A histidine on a surface loop stands out in the site discussed here, on a ketosteroid isomerase-like protein from Pseudoteredinibacter. The binder is an antibody Fv. All structures here are models, so read every effect on binding as a prediction, not a measurement.

Target: MTDVLIQTRLQLLKDFAQAWNDHDIDALMACMAEGCRFDSSAGADVFGKRAEGVEAVKASYEAIFTVFPDAKWNEDSHFVAGDRGVSEWRFTGTKADGSSVNLMGCDLFVFEGDKILVKDSYRKNPA

Starting Fv: VH: EVQLQQSGAELVKAGASVKLSCPASGLTSTVYEDHWVKQRPEQGLEWIGRIYNINRKTKFDPKFQGKATITADTSSNTAYLQLSSLTSEDTAVYYCARFVPGLKFYWGQGTTLTVSS VL: DIQMTQSSSSFSVSLGDRVTITCKATEDLSELVAWYQQKPGSAPRLLISGASILQTGVPSRFSGSGSGKDYTLSITSLQTEDVATYYCQQIFNGSGTFGGGTKLEIK

The predicted pose of the binder on its target:
């Protein structure tokens, strides 16, 4: 059922955003497909920094909580179009120098069934 | 600035359990992790585990699964490490360390645990 | 399961030396590495966090560098008070695994 799958995927993105805001690594990884990939918003490569597979993706998610133990993804909104999805949010947290981060950003998703196969993250770059 | 004032030295019989405390004072962040670290005499530092105050989730080094329990009481701003089924291998200094935003750790002075037969 | 290896368990050093202590991880740590100094009978003292961020009150002769799996702590003019054991720690995957330590000894 295409409509059922679309609604399932929309609920998946809402649950995923909630898991991020709860800092709940188990709930986050329950949303990820086997063979998943995460491209972080910062890194040396054109795609940022790439983590491939459940173990590497889990470690990369945990590293975000290490860098920003107070991280929040505020005012999140989501949409799904077929096998693709988007989450928009306002990211807040404390940098290592004690200053605040407050930036709009988004994730581009590829789904596999009722799971996230790819999470590709972007953040606004302050001038 | 966070200060961690760990509980005093413990002498406990093998086979028993012990609960070490790490009360914190000072005002920095409402979000933090409390970590526990073991150091046997003349040995290196061994990470035991931590508790995340925002969701109370714990993570442990595999070597301490089933041996160690980490809890916290947010009303008293205190973390606890419980060790079960004590043996001579558990004789060590136990440190608590609070991780806060900014990639900073604040360390307690350590609690010496001696396990007697 | 990330393992941290420090290349030497001890160095014999002289005052004024440049000392470099290395730490190798089994995984890319994305610079989430801390360095500690520990003297006998005392708790570890955080020197460096985030691979290169010097902590308040730590002398500028200490520095950290590295990326990926390879990280270094440098002391550029060893002082008497720098004789201690030094540990690296990974803080990447929500844990805090330590290296085995490197003890500095005079002469």
């Amino acid at each position: 059922m295409t409509d059922v799958l679309i609604q399932t995927r929309l609920q998946l993105l809402k649950d995923f955003a909630q898991a991020w805001n709860d800092h709940d690594i188990d709930a986050l990884m329950a949303c990820m497909a086997e063979g998943c990939r995460f491209d972080s918003s910062a890194g040396a490569d054109v795609f940022g920094k790439r983590a491939e597979g459940v173990e590497a993706v889990k470690a990369s998610y945990e590293a975000i909580f290490t860098v920003f133990p107070d991280a929040k993804w505020n005012e999140d909104s989501h949409f799904v179009a077929g096998d693709r999805g988007v989450s928009e949010w306002r990211f807040t947290g404390t940098k290592a120098d004690g200053s605040s981060v407050n930036l709009m950003g988004c994730d581009l998703f590829v789904f596999e069934g009722d799971k996230i196969l790819v999470k590709d993250s972007y953040r606004k770059n302050p001038a | 600035e966070v200060q961690l004032q760990q509980s005093g030295a413990e002498l406990v019989k093998a086979g028993a359990s012990v609960k070490l405390s790490c009360p914190a004072s000072g005002l920095t962040s409402t979000v933090y992790e409390d970590h526990w670290v073991k150091q046997r005499p003349e040995q290196g530092l061994e990470w035991i585990g931590r508790i995340y105050n925002i969701n109370r989730k714990t993570k442990f080094d595999p070597k301490f699964q089933g041996k160690a329990t980490i809890t916290a009481d947010t009303s008293s701003n205190t973390a606890y490490l419980q060790l079960s089924s004590l043996t001579s291998e558990d004789t060590a200094v136990y440190y608590c360390a609070r991780f806060v935003p900014g990639l900073k750790f604040y360390w307690g002075q350590g609690t010496t645990l001696t396990v007697s037969s | 399961d990330i393992q941290m290896t420090q290349s030497s368990s001890s160095f014999s050093v002289s005052l004024g030396d440049r000392v470099t202590i290395t730490c190798k991880a089994t995984e890319d740590l994305s610079e989430l590495v801390a360095w500690y100094q520990q003297k006998p009978g005392s708790a570890p003292r955080l020197l460096i966090s985030g691979a290169s961020i010097l902590q308040t009150g730590v002398p500028s002769r200490f520095s950290g560098s590295g990326s990926g799996k390879d990280y270094t702590l440098s002391i550029t003019s060893l002082q008497t008070e720098d004789v201690a054991t030094y540990y690296c720690q990974q803080i990447f995957n929500g844990s805090g695994t330590f290296g085995g330590g490197t003890k500095l000894e005079i002469k």

H: and L: mark heavy- and light-chain residues, numbered sequentially along each chain, and unprefixed residues belong to the target. Initially, CDR-H2 meets that histidine, His23, while CDR-H1 and CDR-H3 gather around Pro69 and the light chain covers the helix carrying Ala63 and Thr66. Each mutant is compared with the parent sequence, meaning the best design so far.

The first mutant, L:p.Asp28Gly with L:p.Leu32Asn, is predicted to bind far worse. In the parent, L:Asp28 forms a salt bridge with Lys49, and L:Leu32 rests against Ala63, Thr66 and Val67. Glycine removes the charge, and asparagine puts a polar amide on a largely nonpolar surface. Either could matter, and the mutant has no reliable pose to inspect.

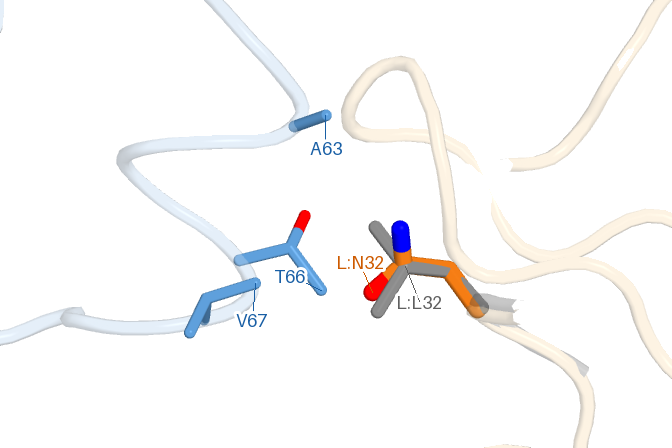
L:p.Leu32Asn overlaid on the parent pose near Ala63, Thr66 and Val67, with the old side chain gray, the new one orange and target residues blue. These views use one predicted model apiece and draw its polar contacts as dashes; the text goes by what most predictions agree on, which may be fewer bonds.

Combining H:p.Tyr52Ala and H:p.Leu103Phe also ranks far lower. H:Tyr52 lies against His23 and hydrogen-bonds to both it and the Pro69 backbone, which alanine's methyl group cannot do. H:Leu103 contacts Thr66 and Ala96, where phenylalanine may be too bulky. With no dependable model of the complex, both explanations are guesses.

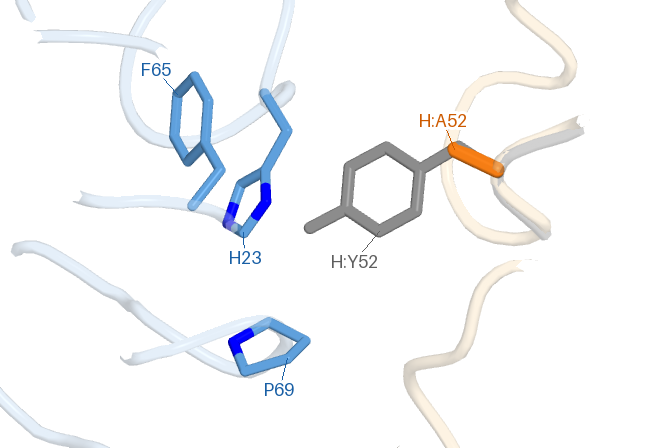
H:p.Tyr52Ala placed on the parent pose beside His23, Phe65 and Pro69.

L:p.Leu32Gly plus L:p.Phe92Leu is computed to be strongly unfavorable, and its binding geometry is unresolved. Both positions cover the target helix, with L:Phe92 touching Ala59 and Ala63 and making a backbone hydrogen bond to the latter. Deleting one side chain and shrinking the other plausibly leaves too little nonpolar contact.

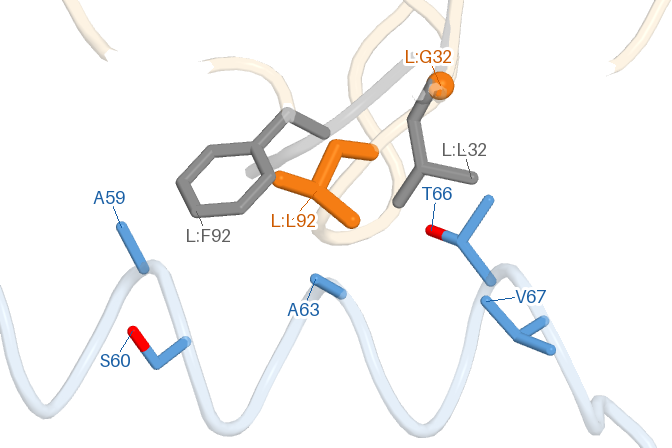
L:p.Phe92Leu and L:p.Leu32Gly superimposed on the parent pose, with Ala59, Ser60, Ala63, Thr66 and Val67.

On its own, L:p.Glu31Ile scores far below the parent sequence. This CDR-L1 glutamate has no consistent contact with the target and the mutant yields no trustworthy pose, so the contacts do not explain the drop.

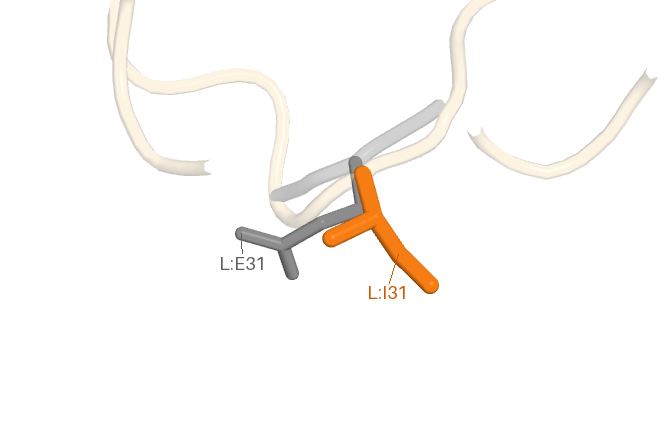
L:p.Glu31Ile overlaid on the parent pose, with no target residue near enough to draw.

With L:p.Phe92Leu alone, predicted binding is about unchanged. Leucine still touches Ala63, though it gives up Ala59 and the backbone hydrogen bond. L:Asn93 gains contact with Glu62, while the heavy chain loses some interactions with His23, Asp26 and Pro69. The ring seems dispensable, which points toward L:p.Leu32Gly as the main problem in the earlier pair. The parent keeps its phenylalanine.

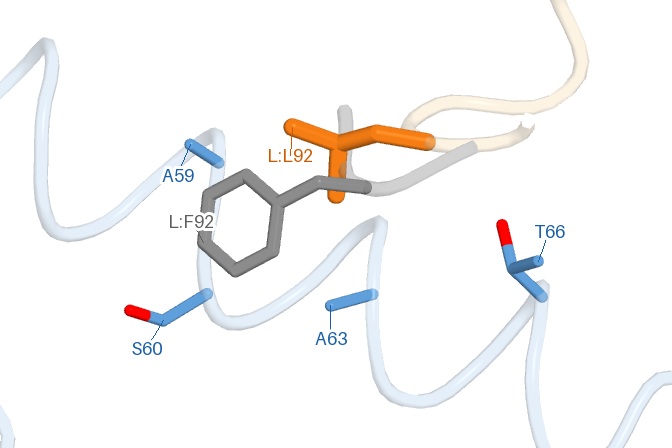
L:p.Phe92Leu next to Ala59, Ser60, Ala63 and Thr66.

Pairing H:p.Tyr52Phe with L:p.Phe92Leu is predicted to destabilize the complex greatly, and no convincing pose emerges. Since the leucine alone is neutral, suspicion falls on the missing tyrosine hydroxyl. Phenylalanine keeps a ring to set against His23, but its side chain cannot supply the hydrogen bonds to His23 and the Pro69 backbone.

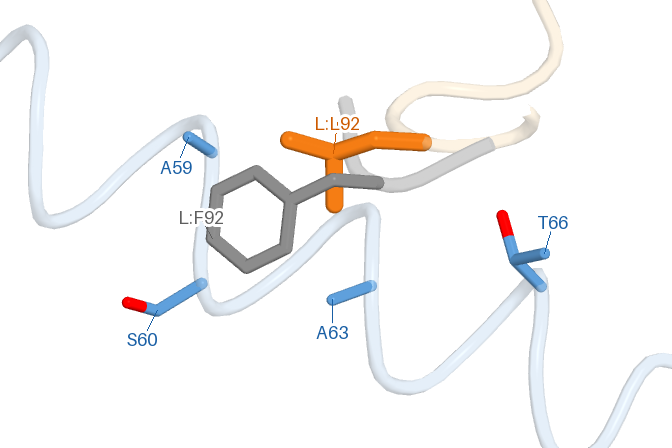
L:p.Phe92Leu in the double mutant, with Ala59, Ser60, Ala63 and Thr66.

A mutant carrying H:p.Leu103Val and L:p.Leu32His ranks much lower, again without a reliable pose. Valine shortens the reach toward Thr66 and Ala96, and histidine brings a polar ring to Ala63, Thr66 and Val67. Every replacement of L:Leu32 so far fits a need for a nonpolar side chain, although each comes with a second change.

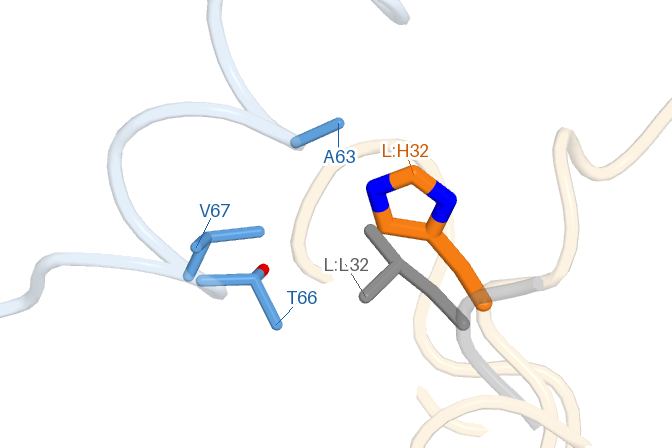
L:p.Leu32His set onto the parent pose by Ala63, Thr66 and Val67.

H:p.Gly102Asn together with L:p.Asp28Thr is predicted to bind much worse. H:Gly102 only grazes Lys95 and Ala96, and a side chain there might crowd them or strain CDR-H3. Threonine, like glycine earlier, cannot form the salt bridge with Lys49. The modeled geometry is too uncertain to separate these possibilities.

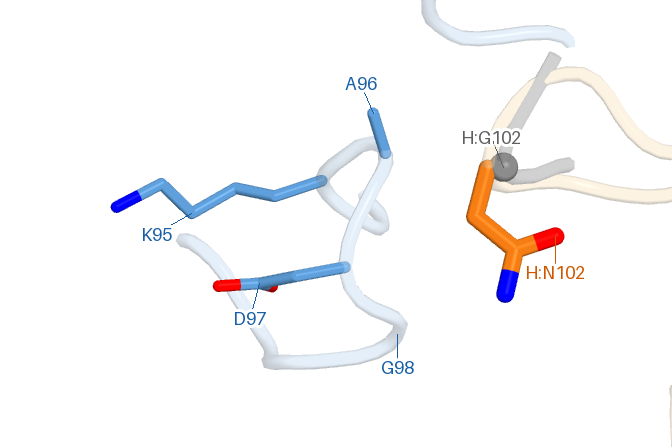
H:p.Gly102Asn near Lys95, Ala96, Asp97 and Gly98.

H:p.Glu33Phe combined with L:p.Glu31Ile scores far above the parent and replaces it. H:Glu33 makes no lasting target contact, whereas H:Phe33 settles against Phe65 and Pro69, whose nonpolar rings suit an aromatic partner better than a carboxylate. H:Arg50 gains a salt bridge to Glu62, H:Tyr52 reaches Phe65, and L:Asp28 adds packing against Lys49, although H:Leu103 and L:Leu32 lose contact with Thr66.

L:Ile31 still makes no steady contact and is strongly unfavorable alone, so the phenylalanine is the likelier source of the gain. It is not tested by itself, however, and both changes carry forward.

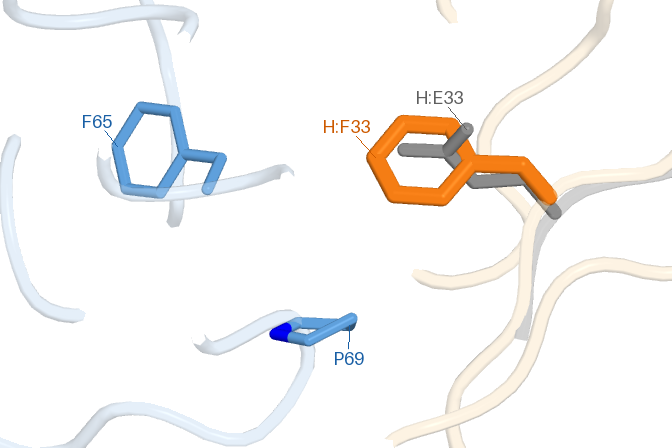
H:p.Glu33Phe beside Phe65 and Pro69.

Against this new parent, H:p.Tyr52Trp with H:p.Lys57Tyr is computed to be highly unfavorable. Tryptophan keeps contact with His23 and Phe65 but loses the tyrosine's hydrogen bonds. H:Tyr57 touches Asp24 and Ile25 and hydrogen-bonds to Asp24, at the cost of the lysine's salt bridges with Asp24 and Asp26. The H:Val31 contact with Asp70, the H:Phe33 contact with Phe65 and the H:Arg50 salt bridge also disappear. Extra aromatic bulk appears to be a poor trade for well-matched polar groups here.

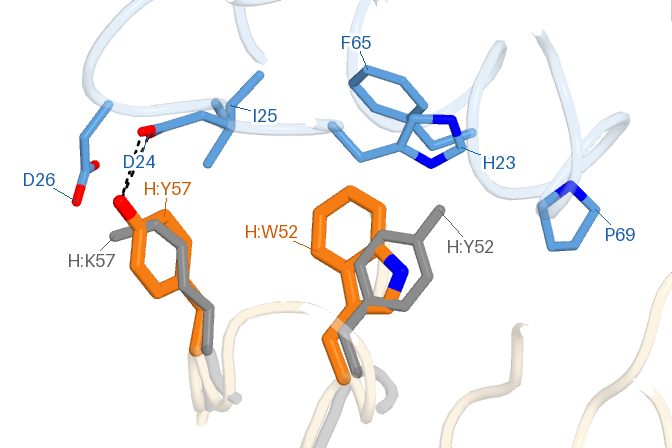
H:p.Tyr52Trp and H:p.Lys57Tyr with His23, Asp24, Ile25, Asp26, Phe65 and Pro69.

The single change H:p.Ser29Phe is predicted to bind better and joins the parent sequence. Neither side chain contacts the target consistently, so the interface offers no explanation. An effect on the shape of CDR-H1 is conceivable.

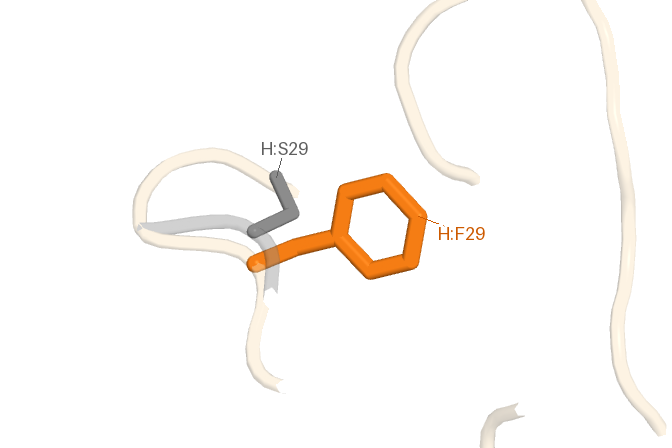
H:p.Ser29Phe, with no target residue close enough to show.

H:p.Phe33Trp plus L:p.Ile91Asp ranks far lower and gives no credible pose. Tryptophan may overfill the space by Phe65 and Pro69. L:Ile91 packs against Thr66 and hydrogen-bonds to it through its backbone, and aspartate would bring a charge into that close contact. Either change could be responsible.

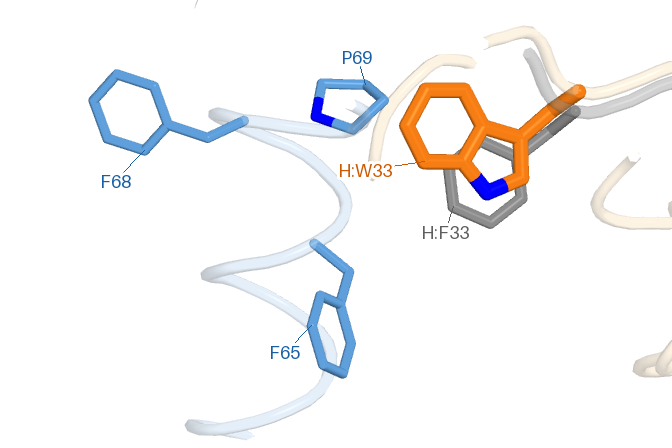
H:p.Phe33Trp overlaid on the parent pose near Phe65, Phe68 and Pro69.

Next, L:p.Ser30Lys scores below the parent. Serine hydrogen-bonds to Lys49, whereas lysine only lies against it and hydrogen-bonds to Ser60 instead. L:Asp28 also loses its packing against Lys49. H:Lys59 gains a salt bridge with Glu62, but that apparently does not offset the lost hydrogen bond and a positive charge placed beside another.

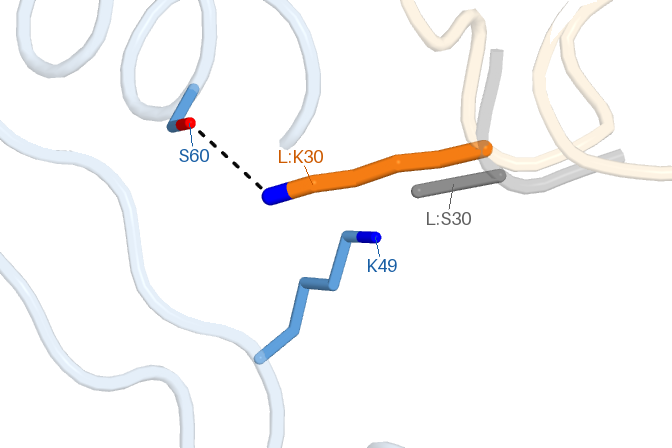
L:p.Ser30Lys with Lys49 and Ser60.

Together, H:p.Asn53Ser and L:p.Ile91Met are predicted to stabilize the complex, and both are kept. Neither residue at H:53 has a persistent target contact, and methionine preserves the packing and backbone hydrogen bond at Thr66. Its flexible, nonpolar side chain may fit more comfortably, but the contacts show no clear cause and neither change can claim the credit.

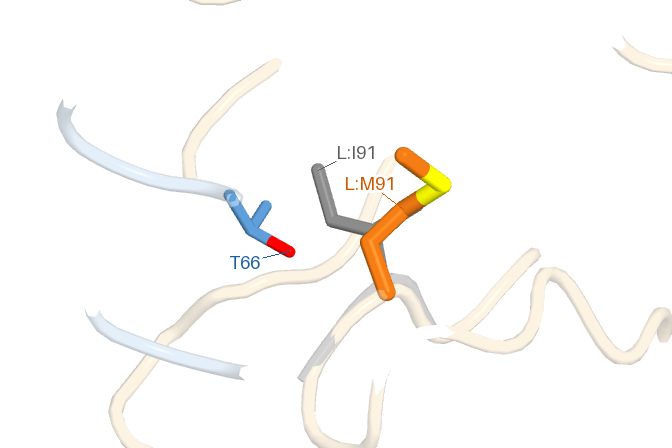
L:p.Ile91Met against Thr66.

H:p.Tyr52Met with H:p.Phe99Ile is predicted to bind worse. Methionine touches His23 and Phe65 without the tyrosine's hydrogen bonds, and isoleucine loses the phenylalanine's contacts with Thr66 and Pro69. H:Pro101 slips off Pro69, and L:Leu32 and L:Met91 stop packing against Thr66. New interactions from H:Phe33 to Thr66 and H:Lys59 to Glu62 do not seem to compensate.

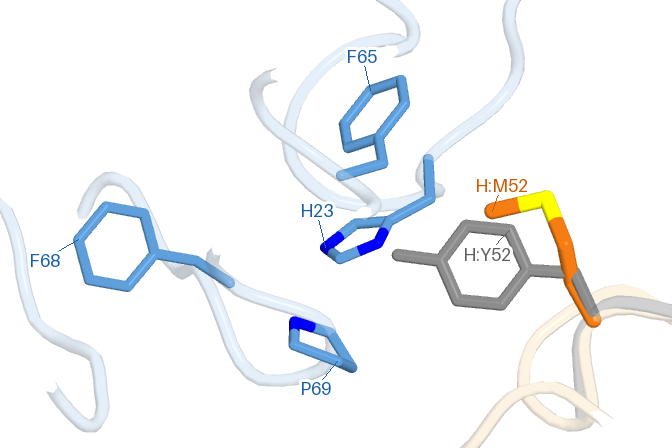
H:p.Tyr52Met among His23, Phe65, Phe68 and Pro69.

The best design therefore carries H:p.Ser29Phe, H:p.Glu33Phe, H:p.Asn53Ser, L:p.Glu31Ile and L:p.Ile91Met. It ranks far above the starting Fv, and its interface is modeled with confidence.

Final Fv: VH: EVQLQQSGAELVKAGASVKLSCPASGLTFTVYFDHWVKQRPEQGLEWIGRIYSINRKTKFDPKFQGKATITADTSSNTAYLQLSSLTSEDTAVYYCARFVPGLKFYWGQGTTLTVSS VL: DIQMTQSSSSFSVSLGDRVTITCKATEDLSILVAWYQQKPGSAPRLLISGASILQTGVPSRFSGSGSGKDYTLSITSLQTEDVATYYCQQMFNGSGTFGGGTKLEIK

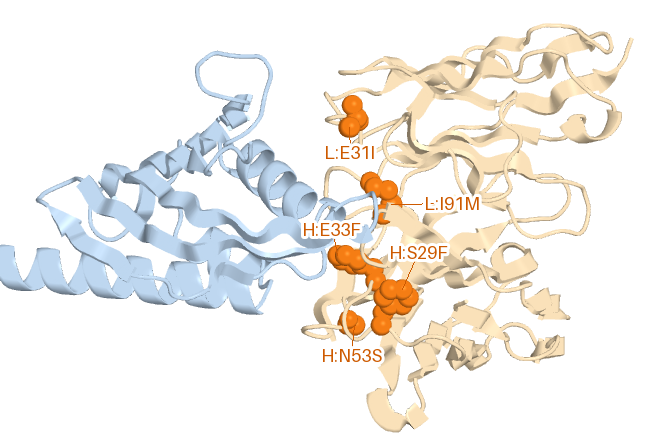
The whole final complex, with the target pale blue, the binder pale orange and side chains that differ from the start as orange spheres.

For this target, the predictions favor a nonpolar center with matched polar groups around it. Phenylalanine at H:33 covers Phe65 and Pro69, supported by H:Val31, H:Phe99 and H:Pro101 around the proline. The helix surface at Ala63, Thr66 and Val67 suits leucine at L:32, methionine or isoleucine at L:91, and phenylalanine or leucine at L:92. At His23, the preferred partner is tyrosine at H:52, which offers both a ring and a hydrogen-bonding hydroxyl.

Around the edge, the models favor positive side chains at H:57 for Asp24 and Asp26 and at H:50 for Glu62, with aspartate at L:28 and serine at L:30 facing Lys49. They argue against putting a lysine beside Lys49, removing the H:52 hydroxyl, or making the helix contacts polar or charged. Tryptophan at H:33 or H:52 and replacements of H:Gly102 or H:Leu103 also appear only in lower-ranking mutants. Most of these warnings come from paired changes, so they are less certain for any single position.